The target is 6,7-dimethyl-8-ribityllumazine synthase, an enzyme of riboflavin biosynthesis in Mycobacterium tuberculosis.

Target sequence: MKGGAGVPDLPSLDASGVRLAIVASSWHGKICDALLDGARKVAAGCGLDDPTVVRVLGAIEIPVVAQELARNHDAVVALGVVIRGQTPHFDYVCDAVTQGLTRVSLDSSTPIANGVLTTNTEEQALDRAGLPTSAEDKGAQATVAALATALTLRELRAHS

The site on the target combines a largely hydrophobic patch around Trp27, Leu57 and Ile60 with a stretch from Ile83 to Thr87 that offers backbone hydrogen bonds. Target His28, Glu61, His89 and Glu122 add polar side chains. The binder is a helical miniprotein of 79 residues.

Starting binder sequence: SKFIDTMREFLDAVVAEYGEELAQDIENDFANNHELINSPNLEPIAREILSAVLDGDEELTDRILEIFVDIFSEAGLIQ

Modelled complex:
């Protein structure tokens, strides 16, 4: 399958044994599903065939679910789409996601990779979702970041 | 979920009547308004959002709101 123009090279990591969870929101479903597909493909390519996957309604629900997942996973990938509209809620949602995911990661000492697209237009979000014509795949990129960080933490923790 | 499936049905109906660009504008603001899914009274919130998207065009707001109400009533999500 062709990953579209500009899809980056996916590094080959052996993440066997990493307990990965993915939380994905549901609004803008075509784009969210594409992000999830990219994340699952990276996980499979890194030796993880069956990550835990949880769906929530909106991006604002992601941080609390990521917090619960972090209790028994080594990495969490957050996937979602927030597109600017006519009301001021766009900024509030973006702030809640960014601050929430950062807080969860530091409080749990667990990588929480932020794969939530925050864009001014749908076209910008489509372009980052790893569809055949996309320039980037944020779902794939976030998953690589999560797994790489989990492996770094595993190494650090192994050296008591 | 039932809410998301019903919302997709509504947005598809807007696409059919008014085109994809308007439906996308509506979806963006509906998705950003967290109160929509937590409110026992969806219709007034939907009206406020539609009015904002349609720049206060009350006639068009009323027509699109009627589509919303018909679909969400049929789904049992509003009275």
């Amino acid at each position: 399958m062709k990953g579209g123009a500009g899809v980056p090279d996916l590094p080959s990591l052996d993440a066997s044994g990493v307990r990965l969870a993915i939380v994905a929101s549901s609004w803008h479903g075509k784009i969210c599903d594409a992000l999830l597909d990219g994340a699952r493909k990276v996980a499979a390519g890194c030796g993880l065939d069956d990550p835990t996957v949880v769906r929530v309604l909106g991006a604002i629900e992601i941080p609390v679910v990521a917090q619960e997942l972090a209790r028994n996973h080594d990495a969490v990938v957050a996937l979602g789409v927030v597109i600017r509209g006519q009301t001021p809620h766009f900024d509030y949602v973006c702030d809640a996601v960014t601050q929430g995911l950062t807080r969860v990661s530091l409080d749990s000492s667990t990588p929480i990779a932020n794969g939530v697209l925050t864009t001014n237009t749908e076209e910008q979000a489509l372009d980052r979702a790893g569809l055949p014509t996309s320039a980037e795949d944020k779902g794939a990129q976030a998953t690589v970041a999560a797994l790489a960080t989990a492996l770094t933490l595993r190494e650090l923790r192994a050296h008591s | 979920s039932k809410f998301i499936d019903t919302m997709r049905e509504f947005l598809d109906a807007v696409v059919a009547e008014y085109g994809e660009e308007l439906a996308q504008d509506i979806e963006n603001d509906f998705a950003n308004n967290h109160e929509l899914i937590n409110s026992p009274n969806l219709e007034p919130i939907a009206r406020e959002i539609l009015s904002a998207v349609l720049d206060g065009d009350e006639e068009l707001t009323d027509r699109i709101l009627e589509i919303f109400v018909d679909i969400f009533s049929e789904a049992g999500l509003i009275q």

Every structure and outcome here is a computed prediction, with no laboratory measurement behind it. Each variant is made from, and compared with, the working design, meaning the best so far. Mutations always refer to the binder.

## Variant 1: position 28

Q: Binder Asn28, in helix 2, rests against target Ile83. Say we introduce p.Asn28Ser. Gain, loss, or no real change in predicted binding?

A: No real change, so Asn28 stays. Serine still reaches target Ile83, which suggests that this contact does not need the amide. Elsewhere, binder Gln24 gains a hydrogen bond to target His28, while some packing on target Trp27 and His89 is lost.

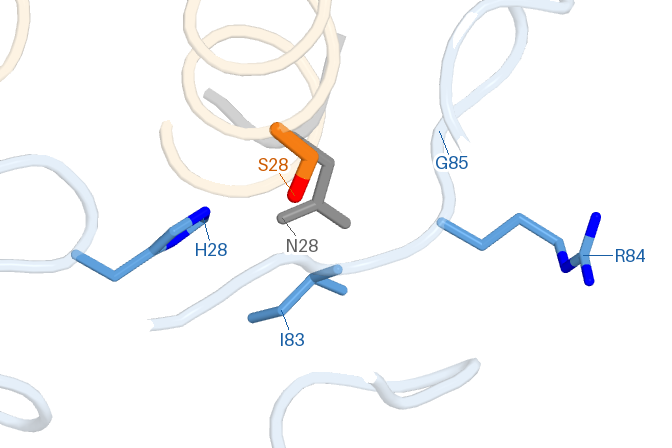
The p.Asn28Ser site near target His28 and Ile83, with the old side chain gray, the new one orange and target residues blue. Throughout, dashed lines are the polar contacts of just the one model drawn; the text counts only contacts that most of the models share.

## Variant 2: position 32

Q: Binder Asn32, in helix 2, hydrogen-bonds to the backbone of target Ile83 and touches target His89. What is the verdict on p.Asn32Gln?

A: Predicted to be detrimental, so Asn32 stays. Glutamine keeps the backbone bond, adds another to target Phe90, and packs against target Val82 and Phe90 instead of His89. Its extra methylene may make the fit awkward despite the added contacts.

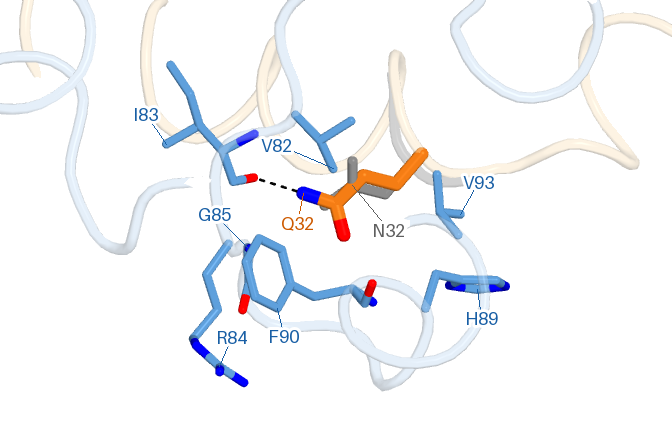
The p.Asn32Gln site with target Val82, Ile83, His89 and Phe90.

## Variant 3: positions 15 and 52

Q: Binder Val15, in helix 1, has no lasting target contact, and binder Ala52, in helix 4, only grazes target Gln86 and Thr87. True or false: p.Val15Ala/p.Ala52Ile is predicted to bind better than the working design.

A: True, and both mutations are carried forward. Binder Ile52 now sits against target Gln86 and Thr87, while binder Ala15 stays clear of the target. The larger side chain plausibly fills space beside the loop, although neither mutation is tested alone.

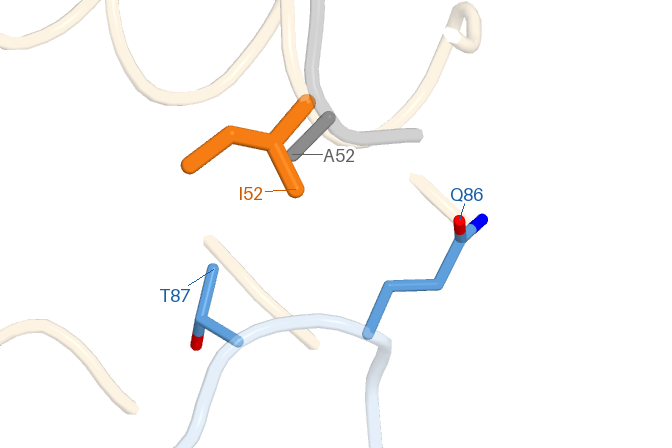
The p.Ala52Ile site beside target Gln86 and Thr87.

## Variant 4: positions 31, 52 and 63

Q: Binder Ala31, in helix 2, touches target Trp27, and binder Ile52 meets target Gln86 and Thr87. Binder Arg63, in helix 5, lies outside the interface. Would p.Ala31Ser/p.Ile52Val/p.Arg63Glu bring a gain, a loss, or no real change?

A: No real change is predicted, and none is kept. Binder Ser31 retains the packing and hydrogen-bonds to target His28, while binder Val52 still touches both loop residues. These modest changes in size seem tolerated, though opposing effects could cancel.

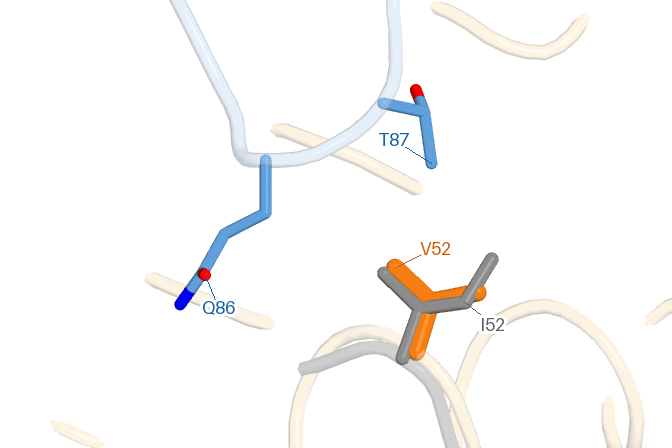
The p.Ile52Val site beside target Gln86 and Thr87.

## Variant 5: position 4

Q: Binder Ile4, in helix 1, lies against target Ser26, Trp27 and Leu57. Verdict on p.Ile4Met?

A: Neutral in the prediction, so the working design stands. Methionine touches the same target residues, suggesting that a flexible hydrophobic chain covers this patch about as well as a branched one.

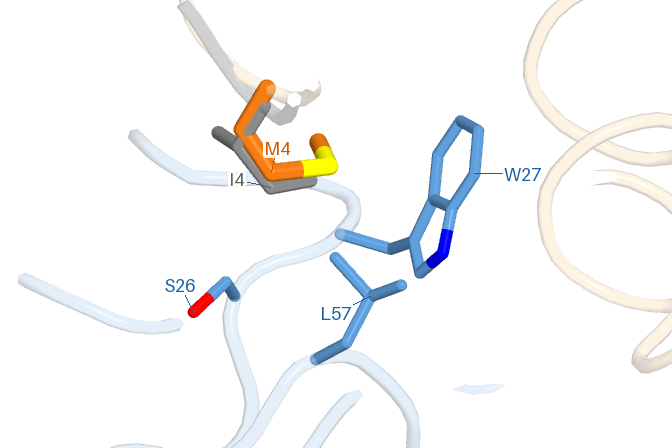
The p.Ile4Met site with target Ser26, Trp27 and Leu57.

## Variant 6: positions 37 and 52

Q: Binder Ile37, in helix 3, contacts target Leu57, and binder Ile52 contacts target Gln86 and Thr87. True or false: p.Ile37Tyr/p.Ile52His would outperform the working design.

A: False, the two are predicted to tie, and both isoleucines stay. The new residues keep the old contacts. Binder Tyr37 also reaches target Trp27 and hydrogen-bonds to target Glu61, while binder His52 bonds to the backbone of target Gln86. These bonds may only repay the cost of taking polar groups out of water.

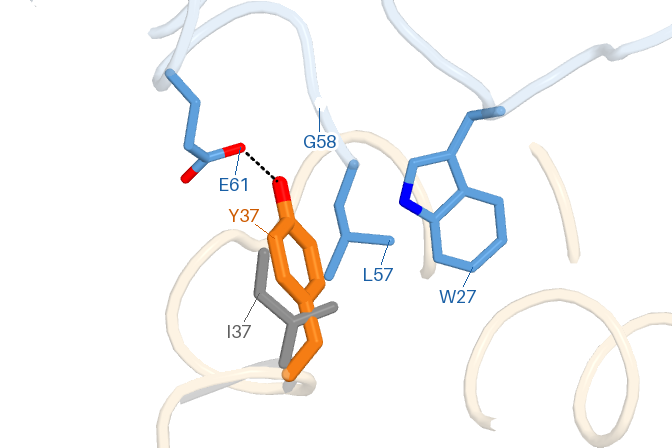
The p.Ile37Tyr site with target Trp27, Leu57 and Glu61.

## Variant 7: positions 31 and 53

Q: Binder Ala31 sits against target Trp27, and the backbone of binder Val53, in helix 4, hydrogen-bonds to target Gln86. Say we build p.Ala31Trp/p.Val53His. Gain, loss, or no real change in predicted binding?

A: A large loss, and the pair is dropped. The binder can no longer be placed reliably on the target, so its contacts cannot be read. Tryptophan probably overfills the space that alanine occupies, but the histidine could also contribute.

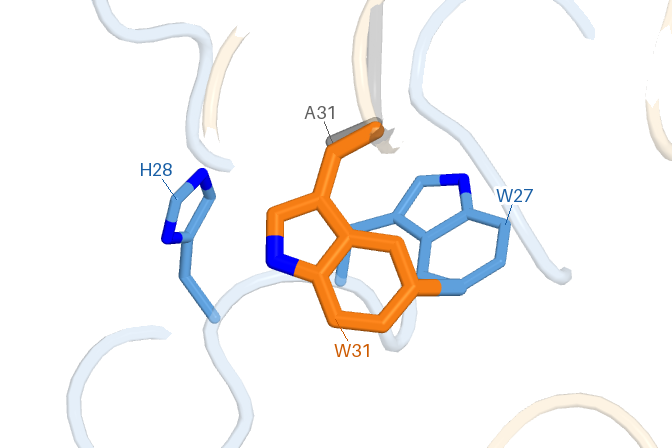
The p.Ala31Trp site near target Trp27 and His28.

## Variant 8: position 37

Q: Binder Ile37 leans on target Leu57. What is the verdict on p.Ile37Ser?

A: Predicted to be beneficial, and Ser37 enters the working design. Serine still touches target Leu57 and gains no new partner, so the contacts do not explain the result. A small residue may let helix 3 settle more comfortably than isoleucine or tyrosine does.

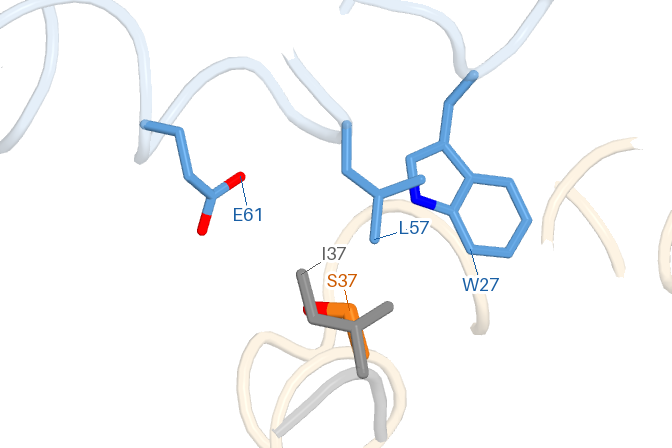
The p.Ile37Ser site with target Trp27, Leu57 and Glu61.

## Variant 9: position 34

Q: Binder His34, in helix 3, touches target Ile60 and hydrogen-bonds to target Glu61. True or false: p.His34Trp is expected to bind better than the working design.

A: False, they come out about level, and His34 stays. Tryptophan trades both partners for target Trp27. Binder Asn33 and Glu35 pick up contacts with target Thr87 and Leu57 respectively, as binder Asp29 and Ser37 lose their packing there. The exchanges appear to balance.

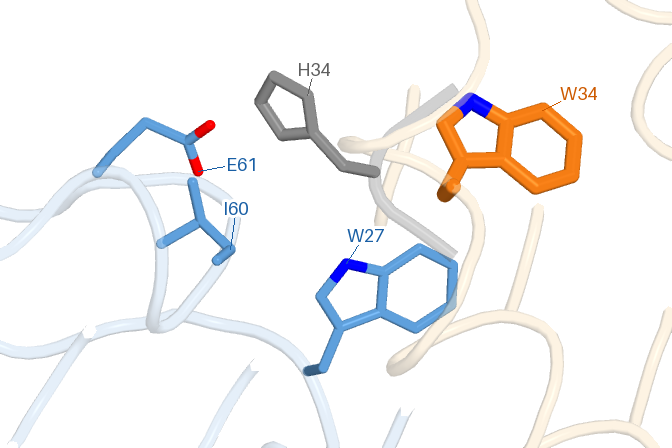
The p.His34Trp site with target Trp27, Ile60 and Glu61.

## Variant 10: positions 60 and 70

Q: Binder Leu60 and Asp70, both in helix 5, make no consistent target contact. With p.Leu60Glu/p.Asp70Glu, should we expect a gain, a loss, or no real change?

A: No real change is predicted, and neither is kept. Binder Glu27 gains a hydrogen bond to the backbone of target His28, but both new glutamates remain off the interface, which probably explains the lack of effect.

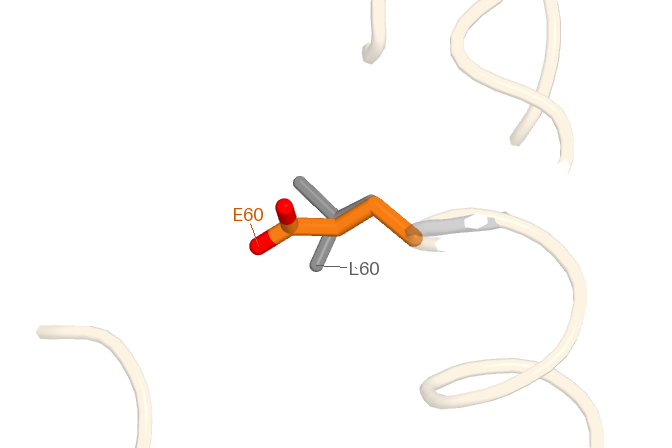
The p.Leu60Glu site, with no target residue close enough to draw.

## Variant 11: positions 24, 29 and 34

Q: In helix 2, binder Gln24 touches target Glu122. Binder Asp29 lies against target Gly85 and Thr87, hydrogen-bonding to the target's Gln86 and Thr87 backbone and Thr87 side chain. Binder His34 meets target Ile60 and Glu61. Verdict on p.Gln24Asn/p.Asp29Asn/p.His34Arg?

A: Detrimental in the prediction, so all three are set aside. Binder Asn24 hydrogen-bonds to target Glu122. Binder Asn29 keeps the backbone bonds but switches its side-chain partner from target Thr87 to Gln86, and binder Arg34 lacks the bond to target Glu61. A carboxylate may suit the loop's hydrogen-bond donors better than an amide, though no single mutation can be blamed.

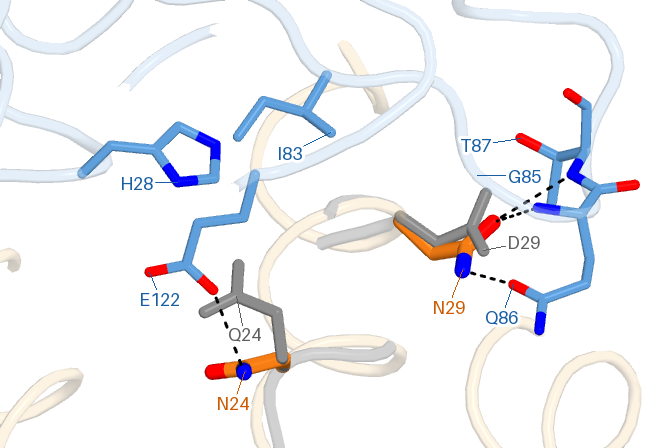
The p.Gln24Asn/p.Asp29Asn sites with target Gly85, Gln86, Thr87 and Glu122.

## Variant 12: positions 27 and 37

Q: Binder Glu27, in helix 2, contacts target His28, and binder Ser37 contacts target Leu57. True or false: p.Glu27Lys/p.Ser37Ile would outperform the working design.

A: False, it is predicted to underperform and is not kept. Both positions retain their partners, but binder Ile4 loses target Ser26 and binder Phe30 loses target Trp27. Undoing the favorable serine of variant 8 could be enough to explain the loss, so the effect of the charge reversal is unclear.

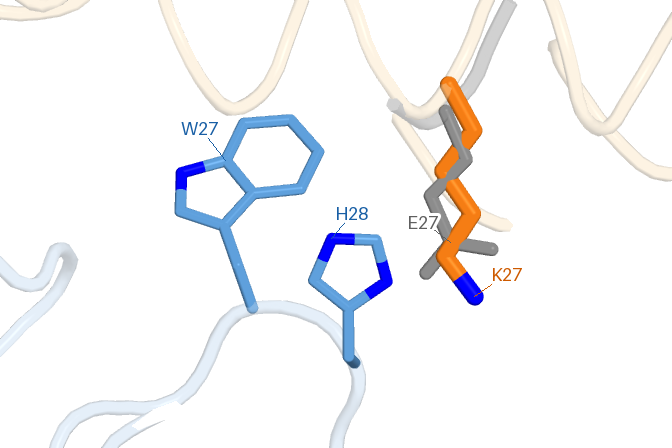
The p.Glu27Lys site near target Trp27 and His28.

## Variant 13: positions 4 and 53

Q: Binder Ile4 covers target Ser26, Trp27 and Leu57, and binder Val53 bonds through its backbone to target Gln86. Say we introduce p.Ile4Asn/p.Val53Pro. Gain, loss, or no real change in predicted binding?

A: A large loss, and the working design stands. No dependable model of the complex emerges. Asparagine puts a polar group at a hydrophobic patch, while proline removes a backbone NH and can distort a helix. Either or both could be responsible.

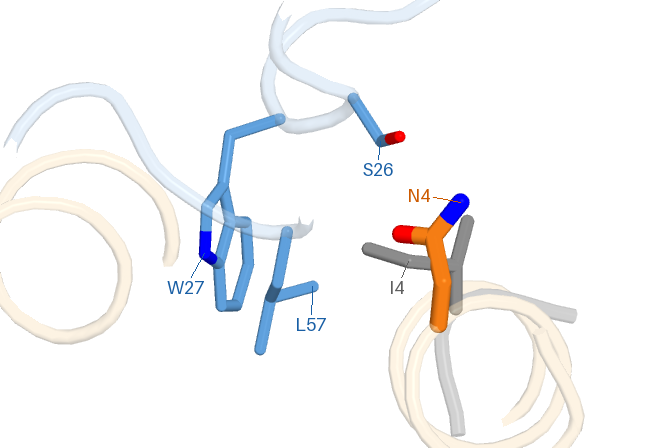
The p.Ile4Asn site with target Ser26, Trp27 and Leu57.

## Variant 14: positions 7, 15 and 52

Q: Binder Met7, in helix 1, rests on target Trp27, binder Ala15 is off the interface, and binder Ile52 meets target Gln86 and Thr87. Verdict on p.Met7Phe/p.Ala15Val/p.Ile52Val?

A: Predicted to be detrimental, and none is retained. The mutated positions keep their contact patterns, but binder Ser37 loses target Leu57. Since valine at position 52 is tolerated in variant 4, extra bulk in helix 1 is a plausible but unproven cause.

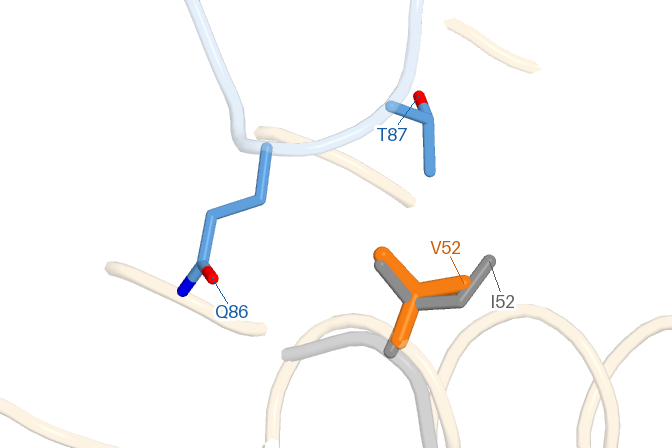
The p.Ile52Val site next to target Gln86 and Thr87.

## Variant 15: position 77

Q: Binder Leu77 lies in a loop near the C terminus, without a regular target partner. True or false: p.Leu77Tyr would improve predicted binding.

A: False, the two tie, and Leu77 stays. Tyrosine finds no lasting contact either, so the position probably has little bearing on the interface.

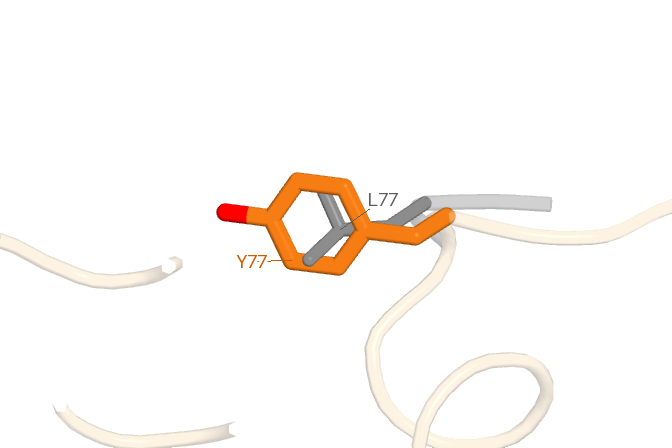
The p.Leu77Tyr site, with no target residue near enough to show.

## Variant 16: positions 4, 42 and 70

Q: Binder Ile4 touches target Ser26, Trp27 and Leu57, while binder Leu42, in helix 4, and Asp70 lie outside the interface. Say we make p.Ile4Met/p.Leu42Pro/p.Asp70Glu. Gain, loss, or no real change?

A: A slight predicted gain, and all three are carried forward. Methionine keeps the same partners and the other two still have none, so the contacts offer no explanation. Because p.Ile4Met and p.Asp70Glu each appear in a neutral variant, proline may be subtly adjusting the fold, but it is never tested alone.

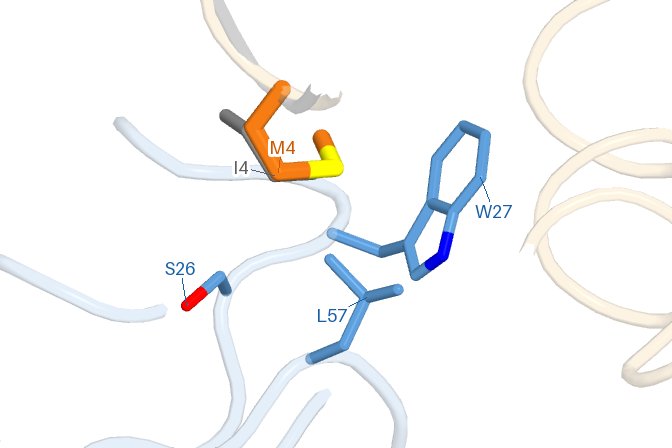
The p.Ile4Met site beside target Ser26, Trp27 and Leu57.

## What the target wants from a binder

The best design overall is variant 16, which is predicted to bind far better than the start and has a confidently modelled interface. It carries p.Ile4Met/p.Val15Ala/p.Ile37Ser/p.Leu42Pro/p.Ala52Ile/p.Asp70Glu.

Final binder sequence: SKFMDTMREFLDAVAAEYGEELAQDIENDFANNHELSNSPNPEPIAREILSIVLDGDEELTDRILEIFVEIFSEAGLIQ

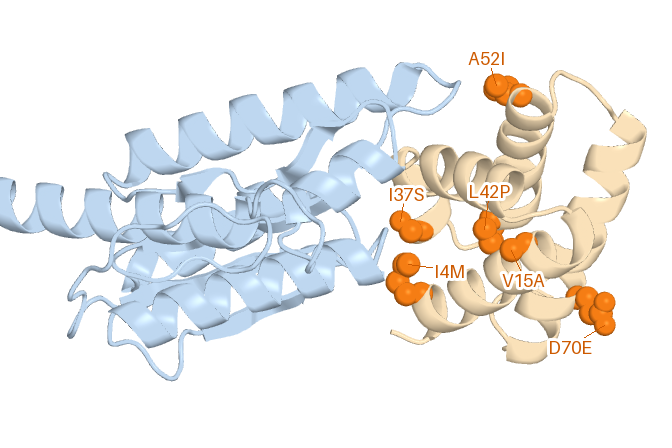
The whole final complex, with the target pale blue, the binder pale orange and side chains that differ from the start as orange spheres.

The predictions favor hydrophobic cover for target Trp27 and Leu57, supplied by binder Phe3, Met7, Phe30, Ala31 and either methionine or isoleucine at position 4. Small side chains suit two places on the binder: alanine or serine at 31, and serine at 37. Binder position 34 accepts histidine or tryptophan.

Along target Ile83 to Thr87, the favored designs use short polar side chains to bond to the backbone. Binder Asn32 is preferred to glutamine, and Asp29 appears worth keeping. The backbone of binder Val53 bonds to target Gln86, and a residue larger than alanine at binder position 52 probably helps cover that loop.

The predictions argue most strongly against bulk at binder position 31, a polar residue at 4, and histidine or proline at 53, although these are tested only in pairs. They also give no reason to add hydrogen bonds for their own sake, since several variants gain them without any improvement in predicted binding.